# Fitting a minibinder to a metal-sensitive transcriptional regulator

A glutamate sits amid leucine, isoleucine and valine side chains on a helical face of our target, a metal-sensitive transcriptional regulator from the Patescibacteria group. A 63-residue minibinder lays two helices across this face. All structures here are predicted, and every verdict on binding is computed from them rather than measured.

Target sequence: MCMEHSRFERHKKTIHHINRIEGQLKVLKRYITEDKPCHDIAHLTASVAESFNALKIRTLEGFVLHELTDKKTSEKKRKEKLTKIINLYK

Starting binder: MSRNARLMLRFVERFAKKAPGLSPETVKLIAQRLKDFVANQNWSEADKAEIVAALEEIEREAN

In silico complex, binder last:
């Protein structure tokens, strides 16, 4: 119950971030096709990058919490998987 | 604190809530790896220190 509710809320927030990124990318494409000033394009590009960094943190959390509930994984294998995925996000 | 550093701190707080139900070895592995992740972020040293302090408290409470 508590675990399922928490997973639902995390997925909802993750999808919200993806939707925001989609909207930002549409605006960025429009800025470029309309030849907007370089500083405006740079600011929006930086904002998109920060939104992806937020997404990285949310998906890392999801993976870590999922590994914590996976009873089929040995401790040795769990350690290897956690090390590997966290290194991917570095 | 930057927005993404705050998001990370909230993740660490959720991890802290789950830590009492885990083996000390698993808690310490996760905390150590998350400290490595935090060290590699482009956040202020003050923001990193706050998150690392929360992770180290989780490690101290693990047994």

Each round applies mutations to the best design so far. Only the binder is ever mutated.

## Round 1

Binder Asn4 and Thr26 hydrogen-bond to target Glu50 and Glu75, respectively, while binder Phe37 lies against target Ile57, Leu60 and Tyr89. What does N4R/T26N/F37V do?

Predicted affinity decreases sharply, and no reliable binding position emerges. Disrupted hydrogen bonds or the missing ring could each be responsible.

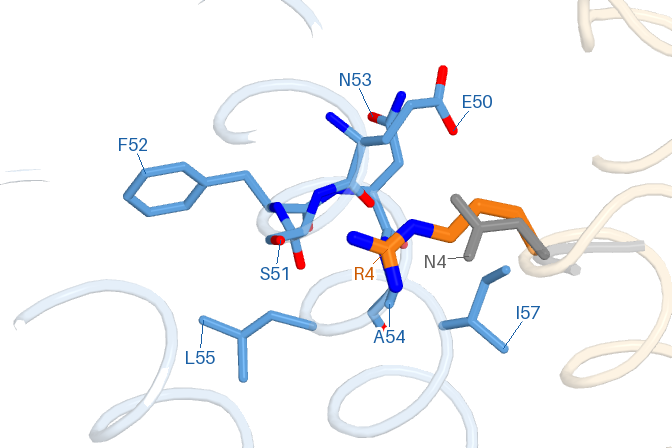
N4R laid onto the earlier design's pose near target Glu50, Ala54 and Ile57, with the old side chain gray, the new one orange and target residues blue. Dashes in these pictures mark polar contacts in a single prediction; the text follows the consensus of the predictions, so the two can differ.

## Round 2

Binder Phe15 grazes target Leu68, and binder Lys18 rests on target Leu65. How does F15W/K18Y/F37T fare, enlarging both while shrinking Phe37?

It comes out far behind in the prediction, with no dependable placement. Larger aromatics elsewhere may be unable to replace the ring at position 37, or may be harmful themselves.

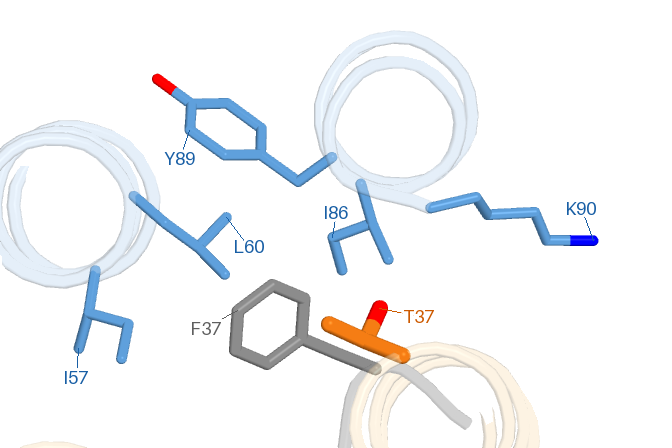
F37T near target Ile57, Leu60 and Tyr89.

## Round 3

Binder Arg14 forms a salt bridge with target Glu61, the glutamate among the hydrophobic residues. What happens when R14E reverses its charge?

The variant is expected to be a much weaker binder, and its position is uncertain. An attraction has probably become a repulsion between two carboxylates.

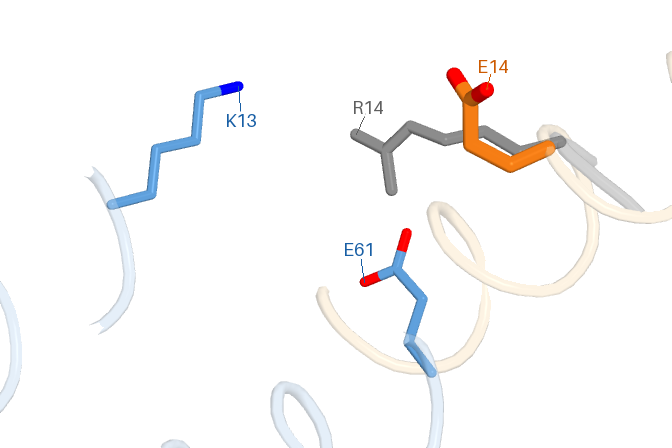
R14E with target Glu61 and Lys13.

## Round 4

Binder Leu34 only brushes target Leu60 and Ile86. What comes of giving it more bulk with L34F?

Predicted affinity decreases greatly, and the complex cannot be modelled with confidence. Light contact need not mean spare room: the ring may crowd the interface or the binder's own core.

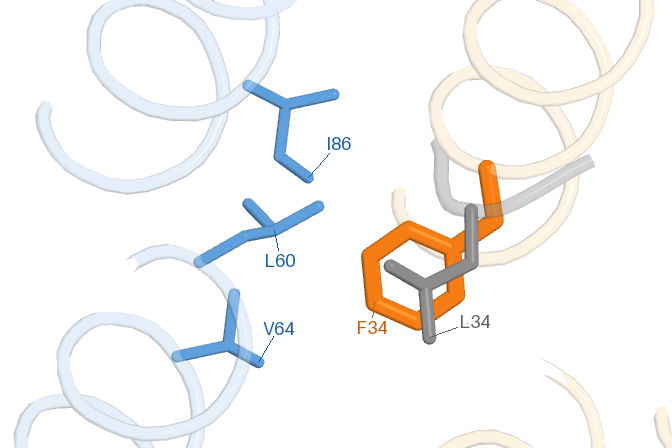
L34F near target Leu60, Val64 and Ile86.

## Round 5

Binder Phe11 nestles against target Leu60, Glu61 and Val64. Binder Leu34 makes only light contact, and binder Asn40 skims target Lys90. Where does F11Y/L34I/N40D land?

It lands far behind in the prediction, without a settled arrangement. Tyrosine's hydroxyl may be costly to bury, though the other mutations could matter as much.

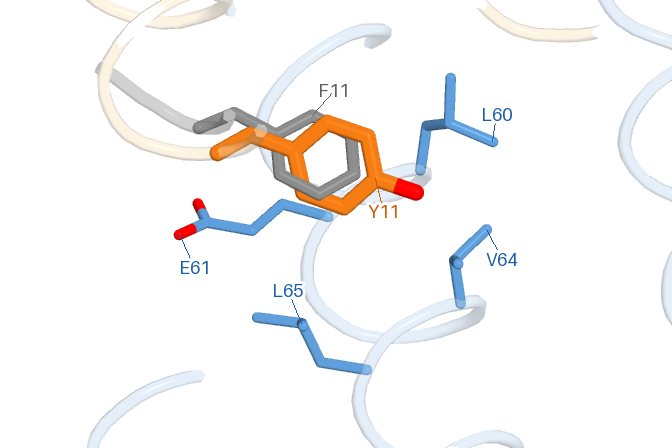
F11Y among target Leu60, Glu61, Val64 and Leu65.

## Round 6

Binder Leu7 touches target Ala54 and Ile57. What if L7K puts a charge there?

Predicted affinity increases, and L7K is carried forward. Lys7 still meets target Ala54, binder Lys18 reaches target Thr69, and binder Ser23 hydrogen-bonds to target Glu75. Lysine's carbon chain plausibly preserves some packing while its charged tip stays in water.

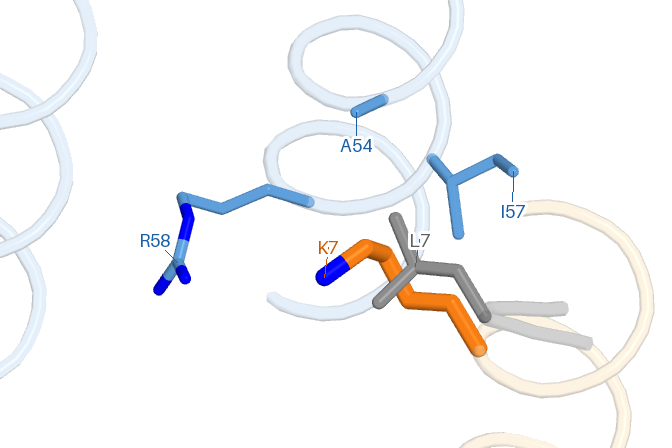
L7K beside target Ala54, Ile57 and Arg58.

## Round 7

Binder Phe11 and Phe15 now both touch target Leu65, while binder Glu25 has no lasting partner. What follows from F11Y/F15N/E25D?

This is expected to be a much weaker binder than the L7K design, and no trustworthy pose appears. Making both positions beside Leu65 more polar may spoil their hydrophobic fit.

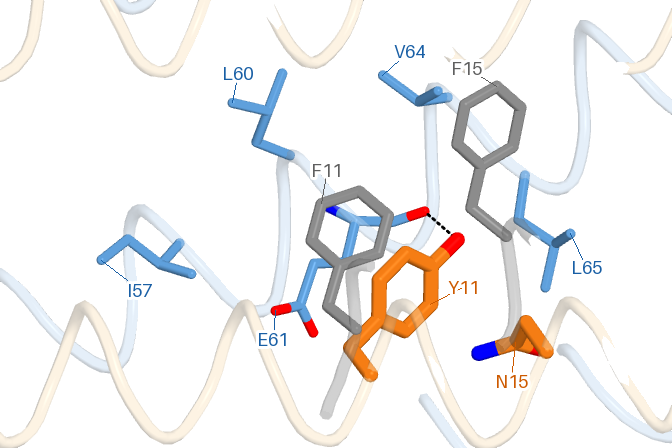
F11Y/F15N near target Leu60, Glu61, Val64 and Leu65.

## Round 8

Asn63, at the binder's C terminus, makes no consistent contact with the target. Does N63D matter?

The variant comes out behind in the prediction. Asp63 also lacks a partner, but binder Lys18 and Leu22 leave target Thr69, and binder Phe11 leaves target Leu65. Binder Leu22 and Ile30 pick up target Leu68. The contacts do not explain how the mutation causes this.

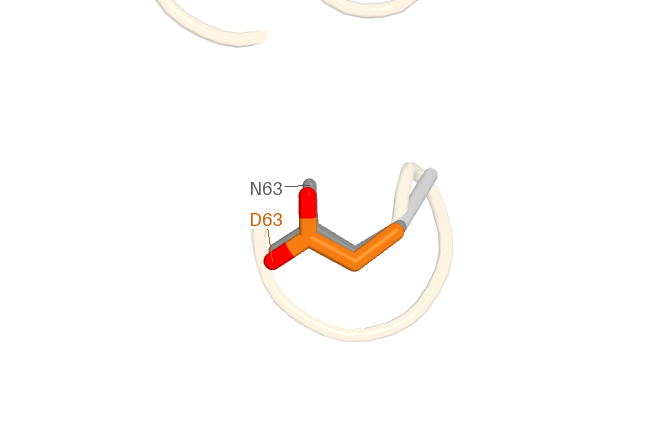
N63D, with no target residue near enough to draw.

## Round 9

Binder Asn42 lies in a loop, also without a regular target partner. What does the same swap, N42D, do here?

Predicted affinity decreases. Asp42 stays unengaged, while binder Leu22 trades target Thr69 for Leu68, and binder Thr26 and Arg33 lose target Arg78 and Leu82, respectively. Again, no direct cause is evident.

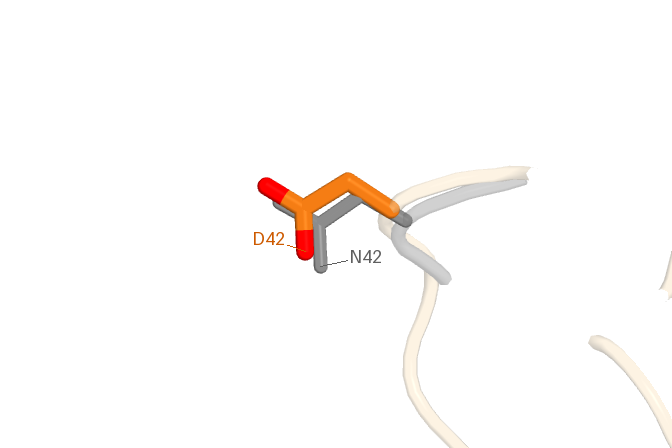
N42D, with no target residue within drawing range.

## Round 10

Binder Ile30 touches target Val64 and Leu82, binder Phe11 spans target Leu60 to Leu65, and binder Glu25 is free. How does F11Y/E25A/I30V compare?

It falls far behind in the prediction. Tyr11 keeps target Leu60 and Glu61 but loses Val64 and Leu65. Val30 also loses Val64, and Ala25 just grazes target Lys79. Uncovering Val64 is a plausible cause, though no single mutation can be blamed.

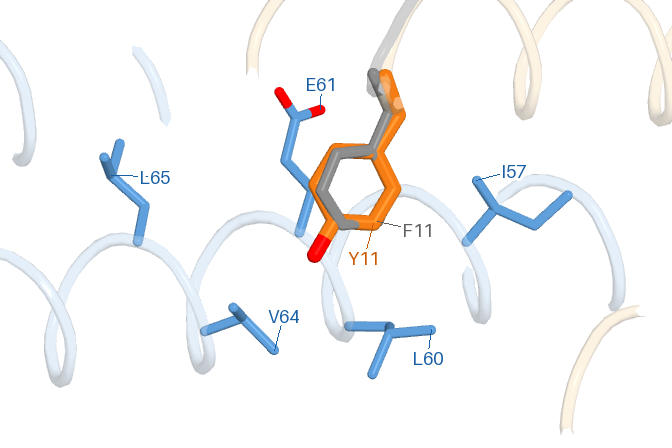
F11Y with target Leu60, Glu61, Val64 and Leu65.

## Round 11

Binder Arg14 pairs with target Glu61, binder Leu29 leans on target Lys79 and Leu82, and binder Leu34 meets target Leu60. What is the effect of R14T/L29D/L34F?

Predicted affinity decreases steeply, leaving the placement unresolved. L34F was already damaging alone, and removing a salt bridge and a hydrophobic contact probably adds to the cost.

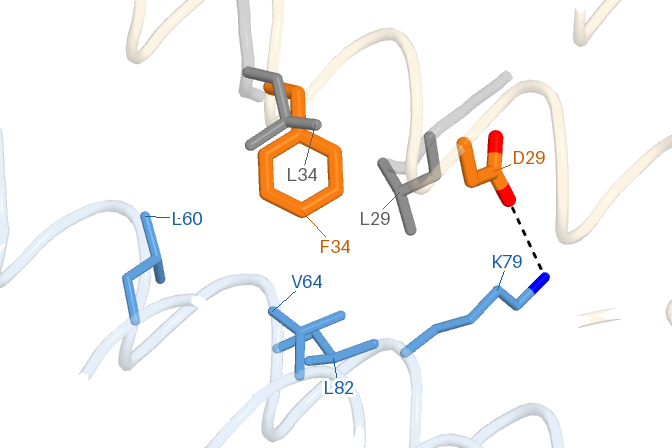
L29D/L34F near target Leu60, Val64, Lys79 and Leu82.

## Round 12

Binder Arg33 lies along target Leu82 and Ile86, whereas binder Gln32 and Asn42 have no stable target contacts. What does Q32E/R33A/N42D bring?

It comes out ahead in the prediction, and all three mutations join L7K in the best design so far. Ala33 still touches Leu82 and Ile86. Target Lys90 gains a salt bridge with binder Asp36 and a contact with binder Asn40, although binder Ser23 loses its hydrogen bond.

A smaller residue at 33 and a more negative binder may help this helix settle near Lys90. Credit belongs to the set, which includes N42D despite its setback alone.

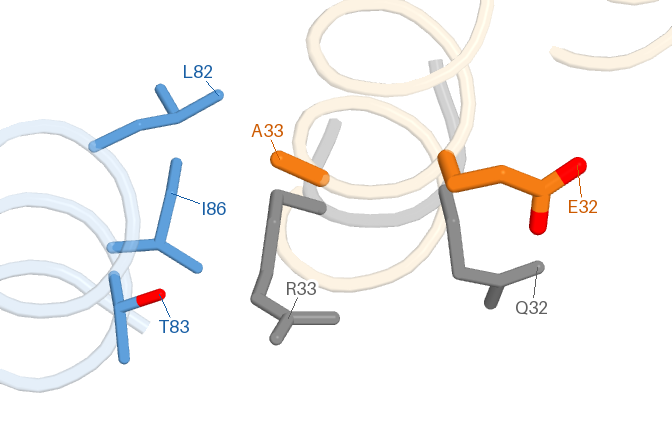
Q32E/R33A beside target Leu82, Thr83 and Ile86.

## Round 13

Binder Lys7 now touches target Ala54 and Ile57, close to the like charge of target Arg58. Binder Phe11 and Leu34 still adjoin target Leu60. How does K7L/F11I/L34T turn out?

It is expected to be a far weaker binder. Leu7 keeps only Ile57, Ile11 meets target Ile57 and Glu61 but gives up Leu60, Val64 and Leu65, and Thr34 disengages. Lost hydrophobic coverage likely outweighs any relief of charge repulsion.

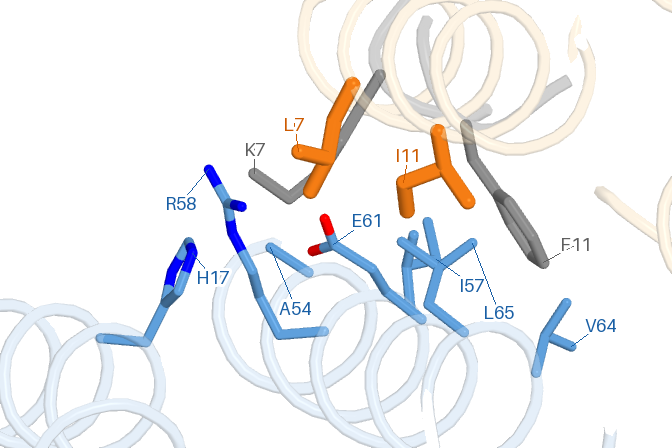
K7L/F11I near target Ala54, Ile57, Arg58 and Glu61.

## Round 14

Binder Ile30 rests against target Val64. What changes when I30L simply moves the side chain's branch point?

Predicted affinity decreases by a wide margin. Leu30 keeps Val64 and adds target Leu68, yet binder Asp36 and Asn40 both lose target Lys90. The new shape may nudge the helix, so that a local gain costs contacts farther along.

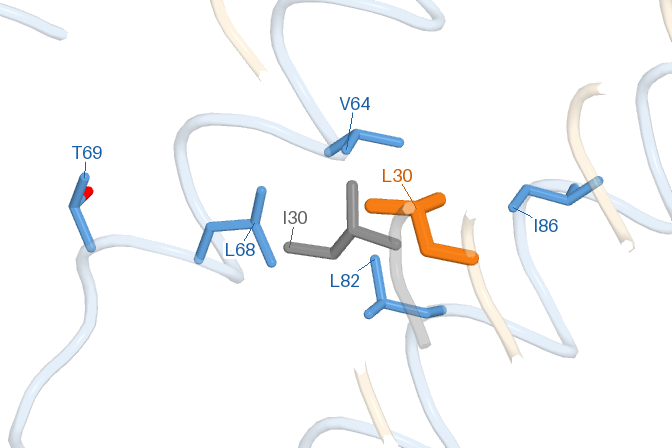
I30L among target Val64, Leu68 and Leu82.

## Round 15

Binder Trp43 covers target Ile57, binder Ala33 faces target Leu82 and Ile86, and binder Phe11 holds the patch around target Val64. What results from F11Y/A33R/W43A?

The variant comes out far behind in the prediction and cannot be placed reliably. The added hydroxyl, the restored arginine and the missing indole ring could all contribute.

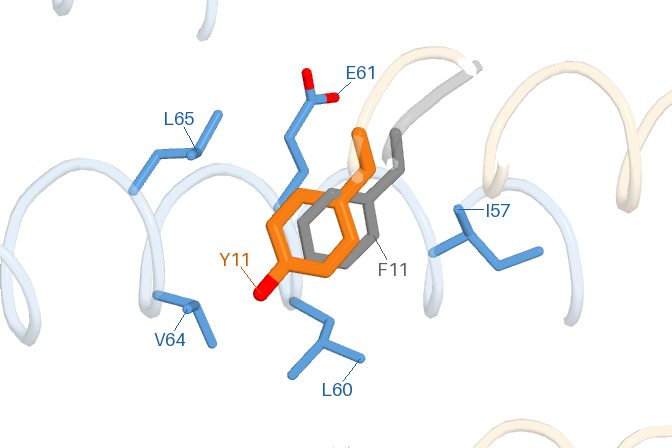
F11Y near target Ile57, Leu60, Glu61 and Val64.

## Round 16

Binder Ile30 contacts target Val64, binder Leu34 skims target Leu60 and Ile86, and binder Asn40 meets target Lys90. What happens when I30S/L34W/N40W redistributes bulk along their helix?

A much weaker binder is expected, with no clear docking position. Serine probably covers Val64 poorly, and tryptophan at 34 may fit no better than phenylalanine.

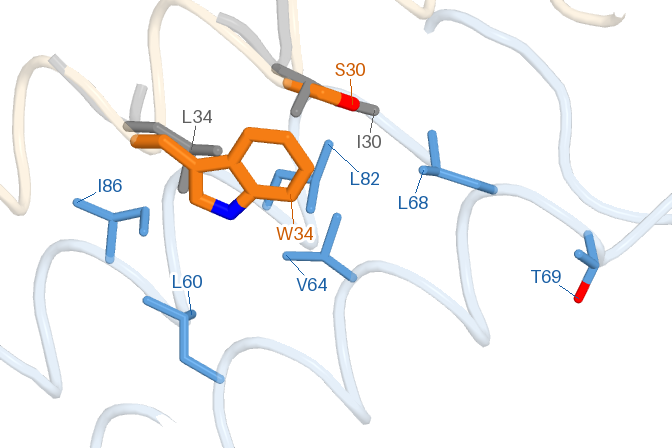
I30S/L34W near target Leu60, Val64, Leu82 and Ile86.

## Round 17

Binder Asn4 hydrogen-bonds to the side chain and backbone of target Glu50. Binder Phe37 covers target Ile57, Leu60 and Tyr89, with binder Leu34 alongside. How does N4M/L34Y/F37M do?

Predicted affinity decreases heavily, and the binder shifts. Met4 loses the hydrogen bonds, while Met37 retains the ring's partners and adds target Lys56. Tyr34 meets Leu60 as binder Phe11 loses it, suggesting that added bulk displaces existing packing, though the mutations' effects cannot be separated.

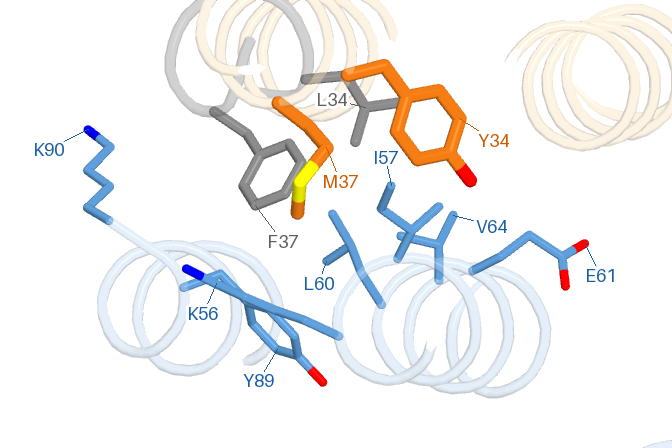
L34Y/F37M near target Lys56, Ile57, Leu60 and Tyr89.

## What the predictions favor

The best design overall comes from round 12 and carries L7K/Q32E/R33A/N42D. It is expected to be a much stronger binder than the starting design.

Final binder: MSRNARKMLRFVERFAKKAPGLSPETVKLIAEALKDFVANQDWSEADKAEIVAALEEIEREAN

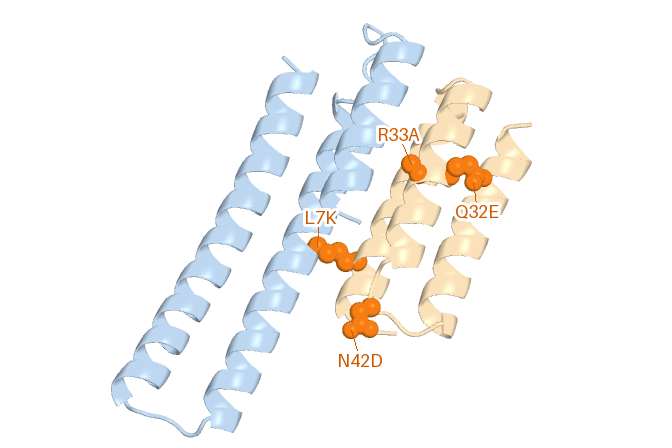
The final complex, with the target pale blue, the binder pale orange and the side chains that differ from the start as orange spheres.

On the binder's first helix, the predictions favor a positive Arg14 opposite target Glu61, and lysine over leucine at position 7. They also appear to favor Phe11 over the target's Leu60, Val64 and Leu65, and a hydrogen-bonding Asn4 beside target Glu50, although these two positions change only alongside others.

On the second helix, shape matters: single mutations support Ile30 against target Val64 and Leu34 near target Leu60. Combined mutations point less directly to an aromatic Phe37 by target Ile57 and Tyr89, and to a small Ala33 with acidic residues nearby, an arrangement in which binder Asp36 pairs with target Lys90.

The predictions argue against a negative charge facing target Glu61, extra bulk at binder position 34, and smaller or more polar replacements for the interface rings. Isolated asparagine-to-aspartate swaps away from the interface fare poorly too. As modelled, this target wants a closely fitted hydrophobic center, with complementary charges at its Glu61 and Lys90.